# A minibinder against an MPN domain

The site on this MPN domain-containing protein from Betaproteobacteria posed a mixed chemical problem: a binder had to cover exposed valines and leucines while accommodating the charged side chains beside them. All structures and binding effects described here were inferred by computation, and none was measured.

Target sequence: MTQNQVIRRALKILEARTRNPVALCSPDAVRDYLRLLLHDRQHEVFVCVYLDAQHGVIAYEELFRGTLSQTSVYPREVVKATLAHNAAAVVFAHNHPSGVSEPSRSDELLTQALKQVLALVDVKVLDHFVVAGAGAVSFAERGLL

Starting binder: MTHKEIIAELLERIDFMSDRQLRRLKRSLARALRDPSLSDRARKIYSTQWIFTDMELDERARQ

Here is the predicted structure of the unmutated complex.
């Protein structure tokens, strides 16, 4: 079984468990989940993880694929998707295929815009992870949230 | 209907509204928000609808 096959199988198991929102209650578990989801993507992708009131994972969704910028992720569409999942909170993630984990200025501006609009509908943004190589950088840990 | 359900319905409708319809909605919401008898719940709903309507007009102006 190739490394990608093992990872895909692990993600399938996690997705099955997240329909019964039980297991992704810690920042480390969410970070590991997002690393598995994004580790081998060849484009920048932007992912939203939808959480219930107990911070159990409801679902995840890839909202954009390609060069990530402030003009490629529309806040209104993120709000629509969040409400469709009946989420109480979200975690964002995206990857840098370059391997550079440092958040860009564009990443910071996008995150602030999304945080502001989601607050209008009482949804909290708990974190935003940048996945690069084998690691992930947390906006919250960097004081960027 | 909950606050979230009301806003979700607006966000689906916005896709099909013209700029004129959005400006008319924005004015109607502003008028409603000036009513001193408006409940806190209605005020939160209308102000949120106003903000999303205004954001959509701004986004269209940049395209």
């Amino acid at each position: 079984m190739t490394q990608n096959q093992v990872i895909r199988r692990a993600l399938k198991i996690l997705e099955a468990r997240t329909r019964n929102p039980v297991a992704l209650c810690s920042p480390d578990a969410v970070r590991d989940y997002l690393r598995l989801l994004l580790h081998d993507r060849q484009h920048e992708v932007f992912v939203c993880v939808y959480l219930d009131a107990q911070h159990g994972v409801i679902a995840y969704e890839e909202l954009f694929r390609g060069t990530l910028s402030q003009t490629s992720v529309y806040p209104r569409e993120v709000v629509k998707a969040t409400l469709a999942h009946n989420a109480a909170a979200v975690v964002f993630a995206h990857n840098h295929p370059s391997g550079v984990s440092e958040p860009s200025r564009s990443d910071e501006l996008l995150t602030q815009a999304l945080k502001q609009v989601l607050a209008l509908v009482d949804v909290k943004v708990l974190d935003h992870f940048v996945v690069a190589g084998a690691g992930a950088v947390s906006f919250a840990e960097r004081g960027l949230l | 209907m909950t606050h979230k359900e009301i806003i979700a319905e607006l966000l689906e409708r916005i896709d099909f509204m013209s700029d004129r319809q959005l400006r008319r909605l924005k004015r109607s919401l502003a008028r409603a928000l000036r009513d001193p008898s408006l409940s806190d719940r209605a005020r939160k709903i209308y102000s949120t609808q106003w903000i999303f309507t205004d954001m959509e007009l701004d986004e269209r102006a940049r395209q």

The 63-residue binder engaged the target through helices 1 and 3. Each mutant was made from the incumbent, the best design so far, and compared with it. Edited positions always belong to the binder.

## Helix 1 and the adjoining contacts

Changing K to Q at position 4 was predicted to improve binding. Lysine had touched target L83 and D122 and hydrogen-bonded to the A87 backbone. Glutamine kept the L83 contact but bonded to the target's V121 backbone, which may better suit its shorter, neutral side chain. The edit was carried forward.

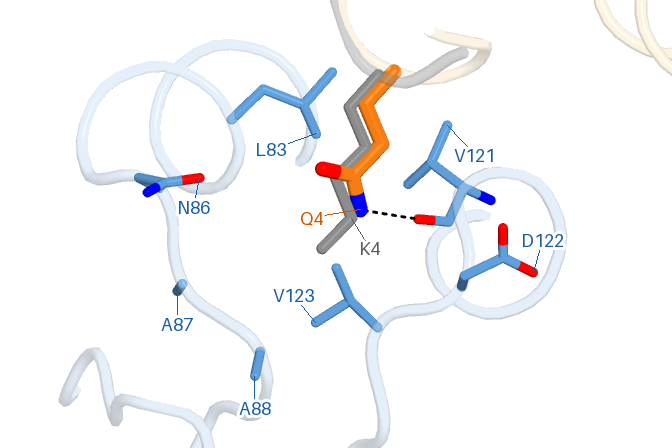
K to Q at position 4, with the old side chain gray, the new one orange, and target residues including L83, A87 and V121 blue. Here and below, any dashes link polar atoms that lie close in one sampled model; only those that persist from model to model count as bonds in the text.

A mutant combining L to Q at position 11, M to R at 55 and E to R at 59 scored far below the incumbent and had no reliable pose. The original residues had touched target R76, V79 and K80 (position 11), V117 (55) and Y74 (59). Lost hydrophobic cover and added positive charge near a basic surface were both plausible causes.

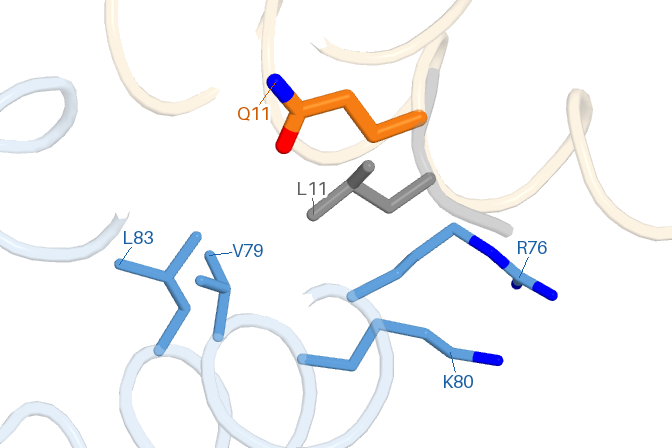
L to Q at position 11, overlaid on the incumbent's pose beside target R76, V79 and K80.

Together, I to L at position 7, E to D at 56 and E to A at 59 were predicted to impair binding severely. Leucine kept target V121 and added L83, aspartate preserved the salt bridge to target R76, and alanine lost target Y74. These modest changes did not explain so large a decline.

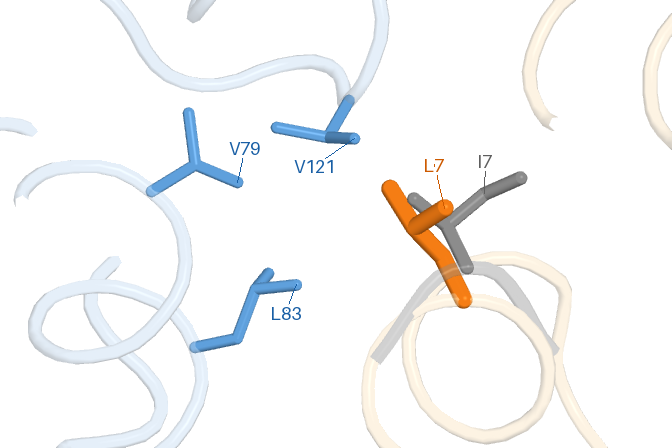
I to L at position 7, near target V79, L83 and V121.

With E to Q at position 12, E to V at 59 and Q to I at 63, the mutant scored about level with the incumbent and was not retained. Position 12 gave up a salt bridge to target K80, position 59 lost target Y74, and position 63 still had no stable contact. Neither lost interaction appeared essential here.

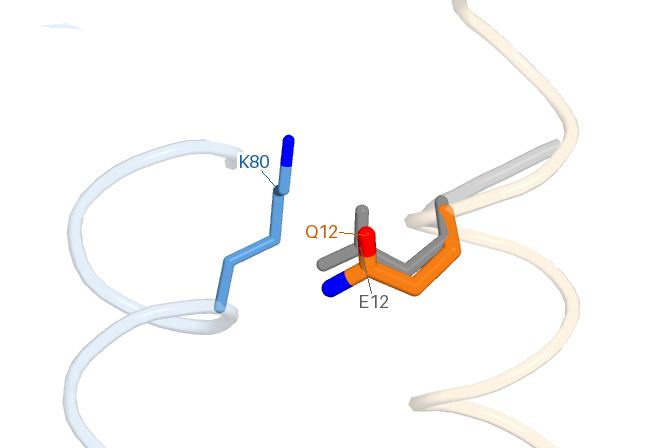
E to Q at position 12, beside target K80.

## The hydrophobic patch

The edits L to G at position 11, I to V at 14 and F to Y at 52 scored far below the incumbent, leaving the pose uncertain. Binder L11 and I14 had rested against target R76, and binder F52 against target V79, V117 and L120. Glycine removes packing and destabilizes helices, while tyrosine brings a hydroxyl to a nonpolar surface; either could have contributed.

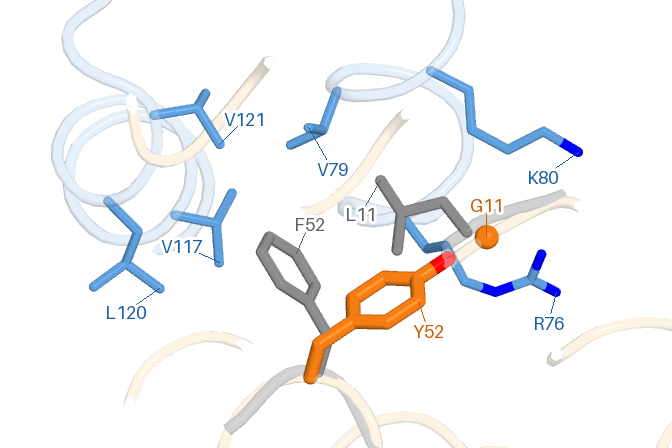
F to Y at position 52 and L to G at 11, overlaid on the incumbent's pose near target R76, V79, V117 and L120.

A large impairment was predicted for K to H at position 44, T to S at 48 and F to H at 52. No dependable pose emerged. Binder K44 had paired with target D122, whereas binder T48 had only grazed target L120. Histidine, polar and mostly neutral, probably replaced neither lysine's charge nor phenylalanine's hydrophobic surface.

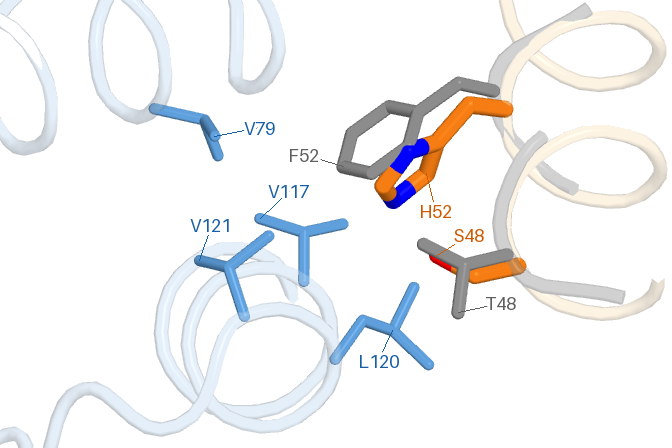
F to H at position 52 and T to S at 48, overlaid on the incumbent's pose near target V79, V117 and L120.

Combining L to S at position 11, D to Y at 15 and F to W at 52 gave a mutant that scored far below the incumbent and could not be placed reliably. It gave up the leucine and the aspartate that had both engaged target R76 and K80. Tryptophan may also have crowded the hydrophobic patch, but its effect was not isolated.

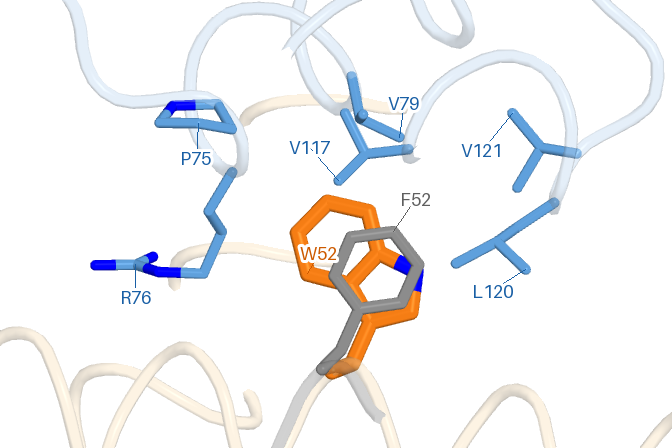
F to W at position 52, overlaid on the incumbent's pose near target V79, V117 and L120.

## The charged borders

The mutant with T to S at position 2, D to T at 19 and K to R at 44 scored above the incumbent, and all three edits were kept. Positions 2 and 19 made no stable contact before or after. Arginine preserved the salt bridge to target D122 and added a hydrogen bond to the L120 backbone. Its broad guanidinium group, able to serve both partners, offered a likely explanation, although the other edits may have contributed.

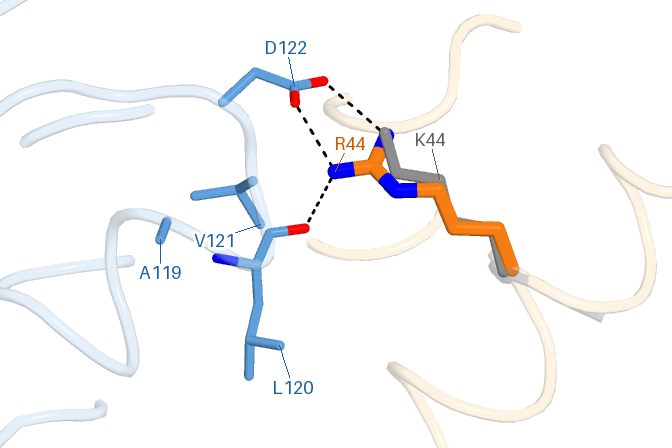
K to R at position 44, beside target L120 and D122.

On its own, D to A at position 15 was predicted to impair binding greatly. The salt bridges to target R76 and K80 disappeared, and binder L11 and I14 also lost contact with R76. The aspartate therefore seemed to hold that arginine in place for packing, a benefit outweighing any repulsion from target E77.

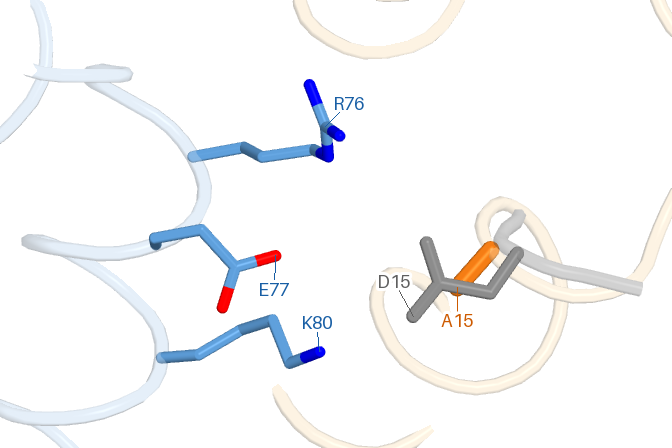
D to A at position 15, near target R76, E77 and K80.

Introducing F to H at position 16, R to E at 44 and E to L at 56 put the mutant far below the incumbent, with no well-defined pose. Position 16 had lacked a stable contact, but the others had formed salt bridges to target D122 and R76, respectively. Glutamate at 44 probably turned attraction into repulsion.

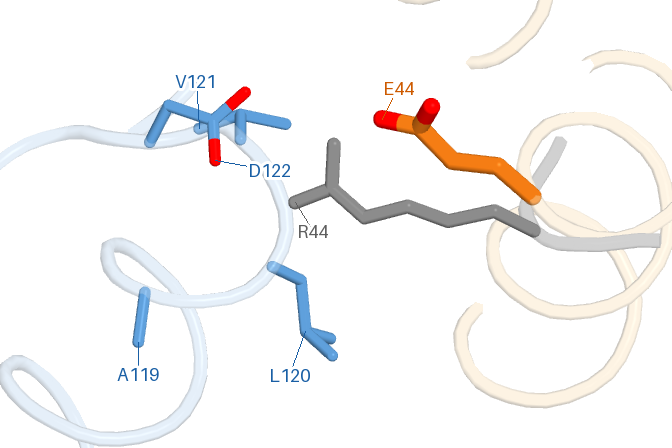
R to E at position 44, overlaid on the incumbent's pose beside target L120 and D122.

The combination of A to V at position 8, R to H at 44 and E to S at 56 was predicted to impair binding sharply. Valine still touched target L83, but histidine and serine lost their predecessors' salt bridges, and binder F52 lost target L120. A new bridge from binder E59 to target R76 apparently did not compensate.

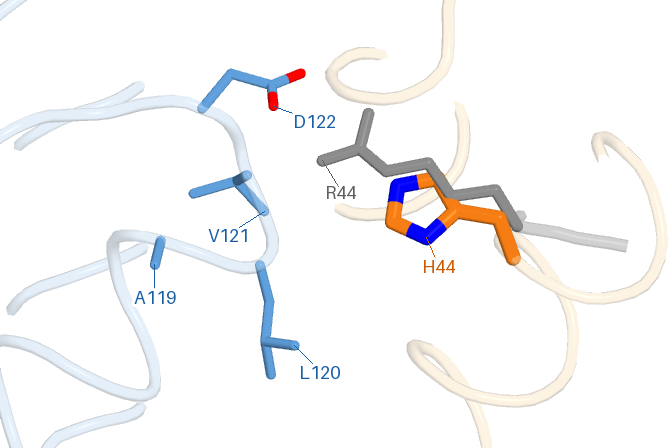
R to H at position 44, beside target L120 and D122.

## Helix 3 and its neighbours

A mutant carrying Q to Y at position 4, R to V at 44 and I to F at 51 scored far below the incumbent, and its placement was unresolved. It lacked the side chains that had bonded to the target's V121 and L120 backbones and paired with D122. Those losses obscured any effect at position 51, where isoleucine had touched target L120.

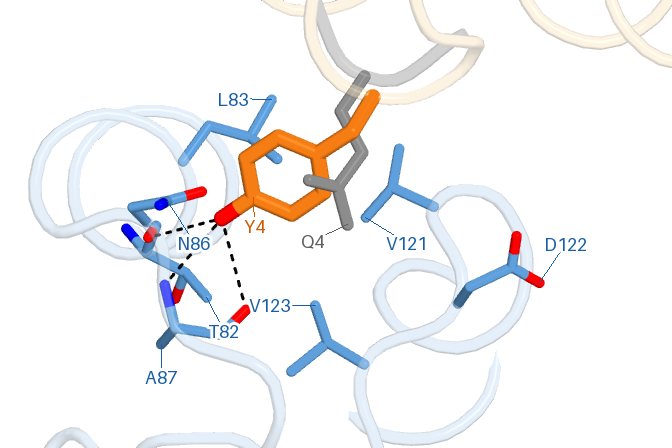
Q to Y at position 4, near target L83, A87 and V121.

For I to S at position 14, T to F at 48 and E to D at 56, the prediction was severely impaired binding without a trustworthy pose. Both shortened side chains had contacted target R76, while position 48 had merely brushed target L120. Reduced packing or crowding by the new ring might have been responsible.

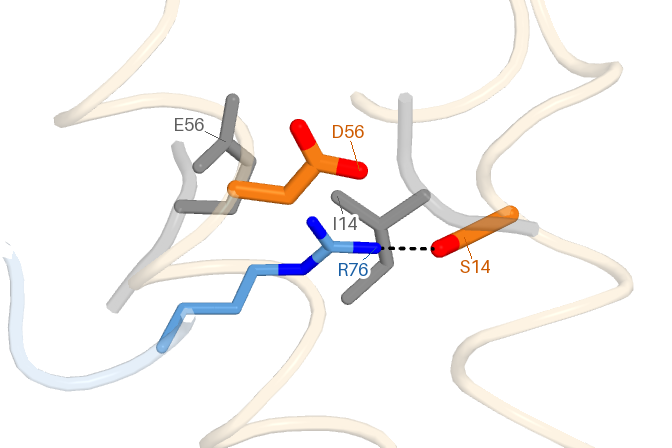
E to D at position 56 and I to S at 14, beside target R76.

The single edit R to W at position 44 scored far below the incumbent. Tryptophan lay against target D122 but supplied neither the salt bridge nor the hydrogen bond to the L120 backbone. Binder T48 gained packing against target L120, suggesting that extra surface contact could not replace those polar interactions.

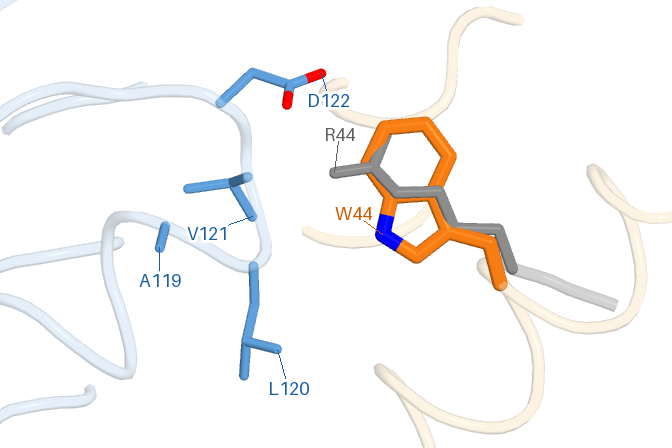
R to W at position 44, beside target L120 and D122.

Changing R to N at position 44, F to Y at 52 and M to H at 55 was predicted to impair binding heavily. No convincing pose was found. The edits removed the charge facing target D122 and brought polar groups to the surface around target V117, both probably unfavorable.

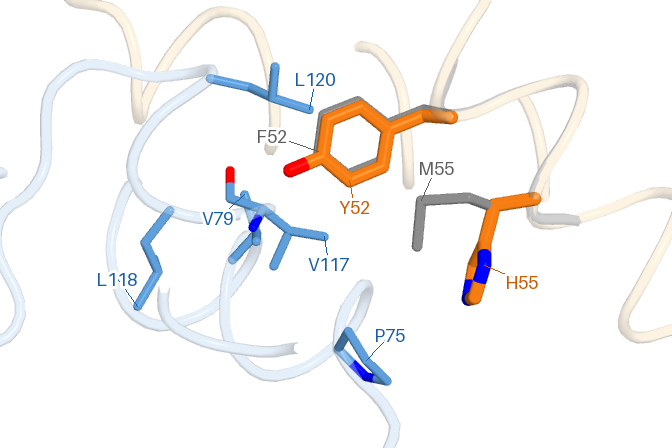
F to Y at position 52 and M to H at 55, overlaid on the incumbent's pose near target V79, V117 and L120.

With I to F at position 14, D to N at 15 and R to P at 44, the mutant scored far below the incumbent. Phenylalanine and proline made no lasting target contact, and asparagine only skimmed target K80. The lost salt bridges at 15 and 44 were the likeliest cause, though proline may also have disturbed helix 3.

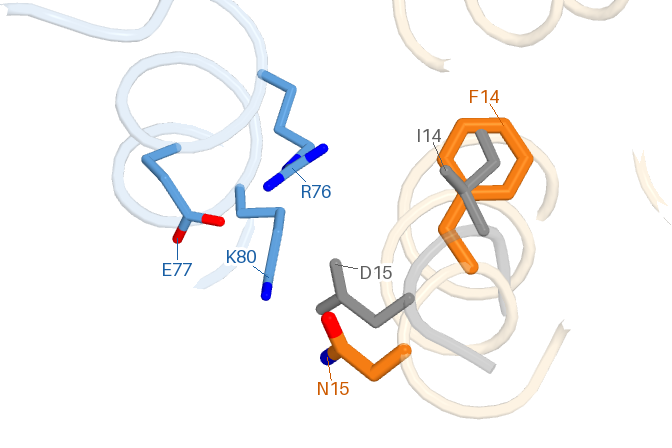
D to N at position 15 and I to F at 14, near target R76, E77 and K80.

Together, P to G at position 36, I to F at 51 and E to L at 56 were predicted to improve binding, and all were retained. Loop position 36 had no stable contact in either form. Binder F51 kept target L120 and also reached V117. Around target R76, position 56 exchanged its salt bridge for packing, binder M55 gained contact, binder I14 lost it, and binder E59 supplied a new salt bridge.

Broader hydrophobic cover with continued charge pairing may explain the gain, though no edit was isolated. Binder F51 and L56 had each appeared in a much poorer mutant, but both of those had also lost binder R44.

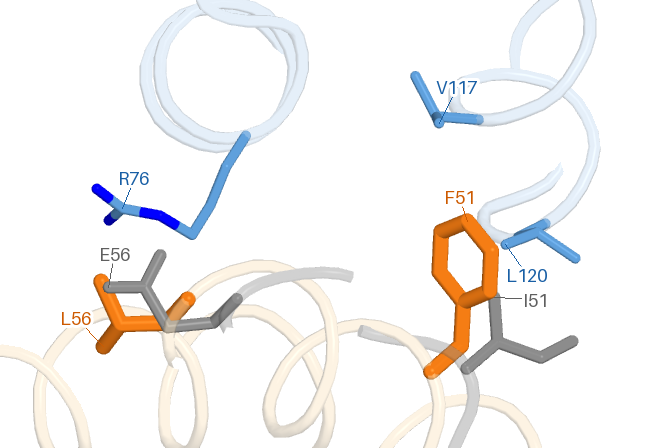
I to F at position 51 and E to L at 56, near target R76, V117 and L120.

## The whole interface

This mutant was the best design overall, scoring far above the start with a confidently predicted interface. It carried T to S at position 2, K to Q at 4, D to T at 19, P to G at 36, K to R at 44, I to F at 51 and E to L at 56.

Final binder: MSHQEIIAELLERIDFMSTRQLRRLKRSLARALRDGSLSDRARRIYSTQWFFTDMLLDERARQ

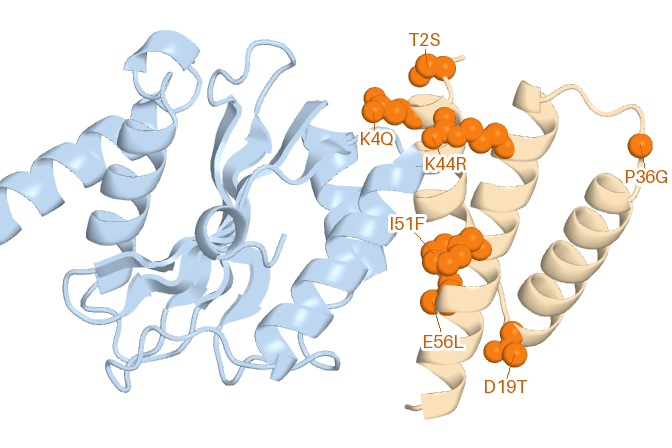
The final complex, with the target pale blue, the binder pale orange, and side chains that differ from the start as orange spheres.

The predictions favored a hydrophobic center between charged anchors. The anchors had the clearest support, from single edits: aspartate at binder position 15 facing target R76 and K80, and arginine at 44 facing target D122 and the L120 backbone. Glutamine was preferred to lysine at 4. Combined edits suggested keeping binder L11, F52 and M55 nonpolar, and favored phenylalanine at 51 with leucine at 56 when binder E59 could pair with target R76. The predictions argued against removing either anchor's charge and, less directly, against small or polar residues at 11 and polar or larger rings at 52.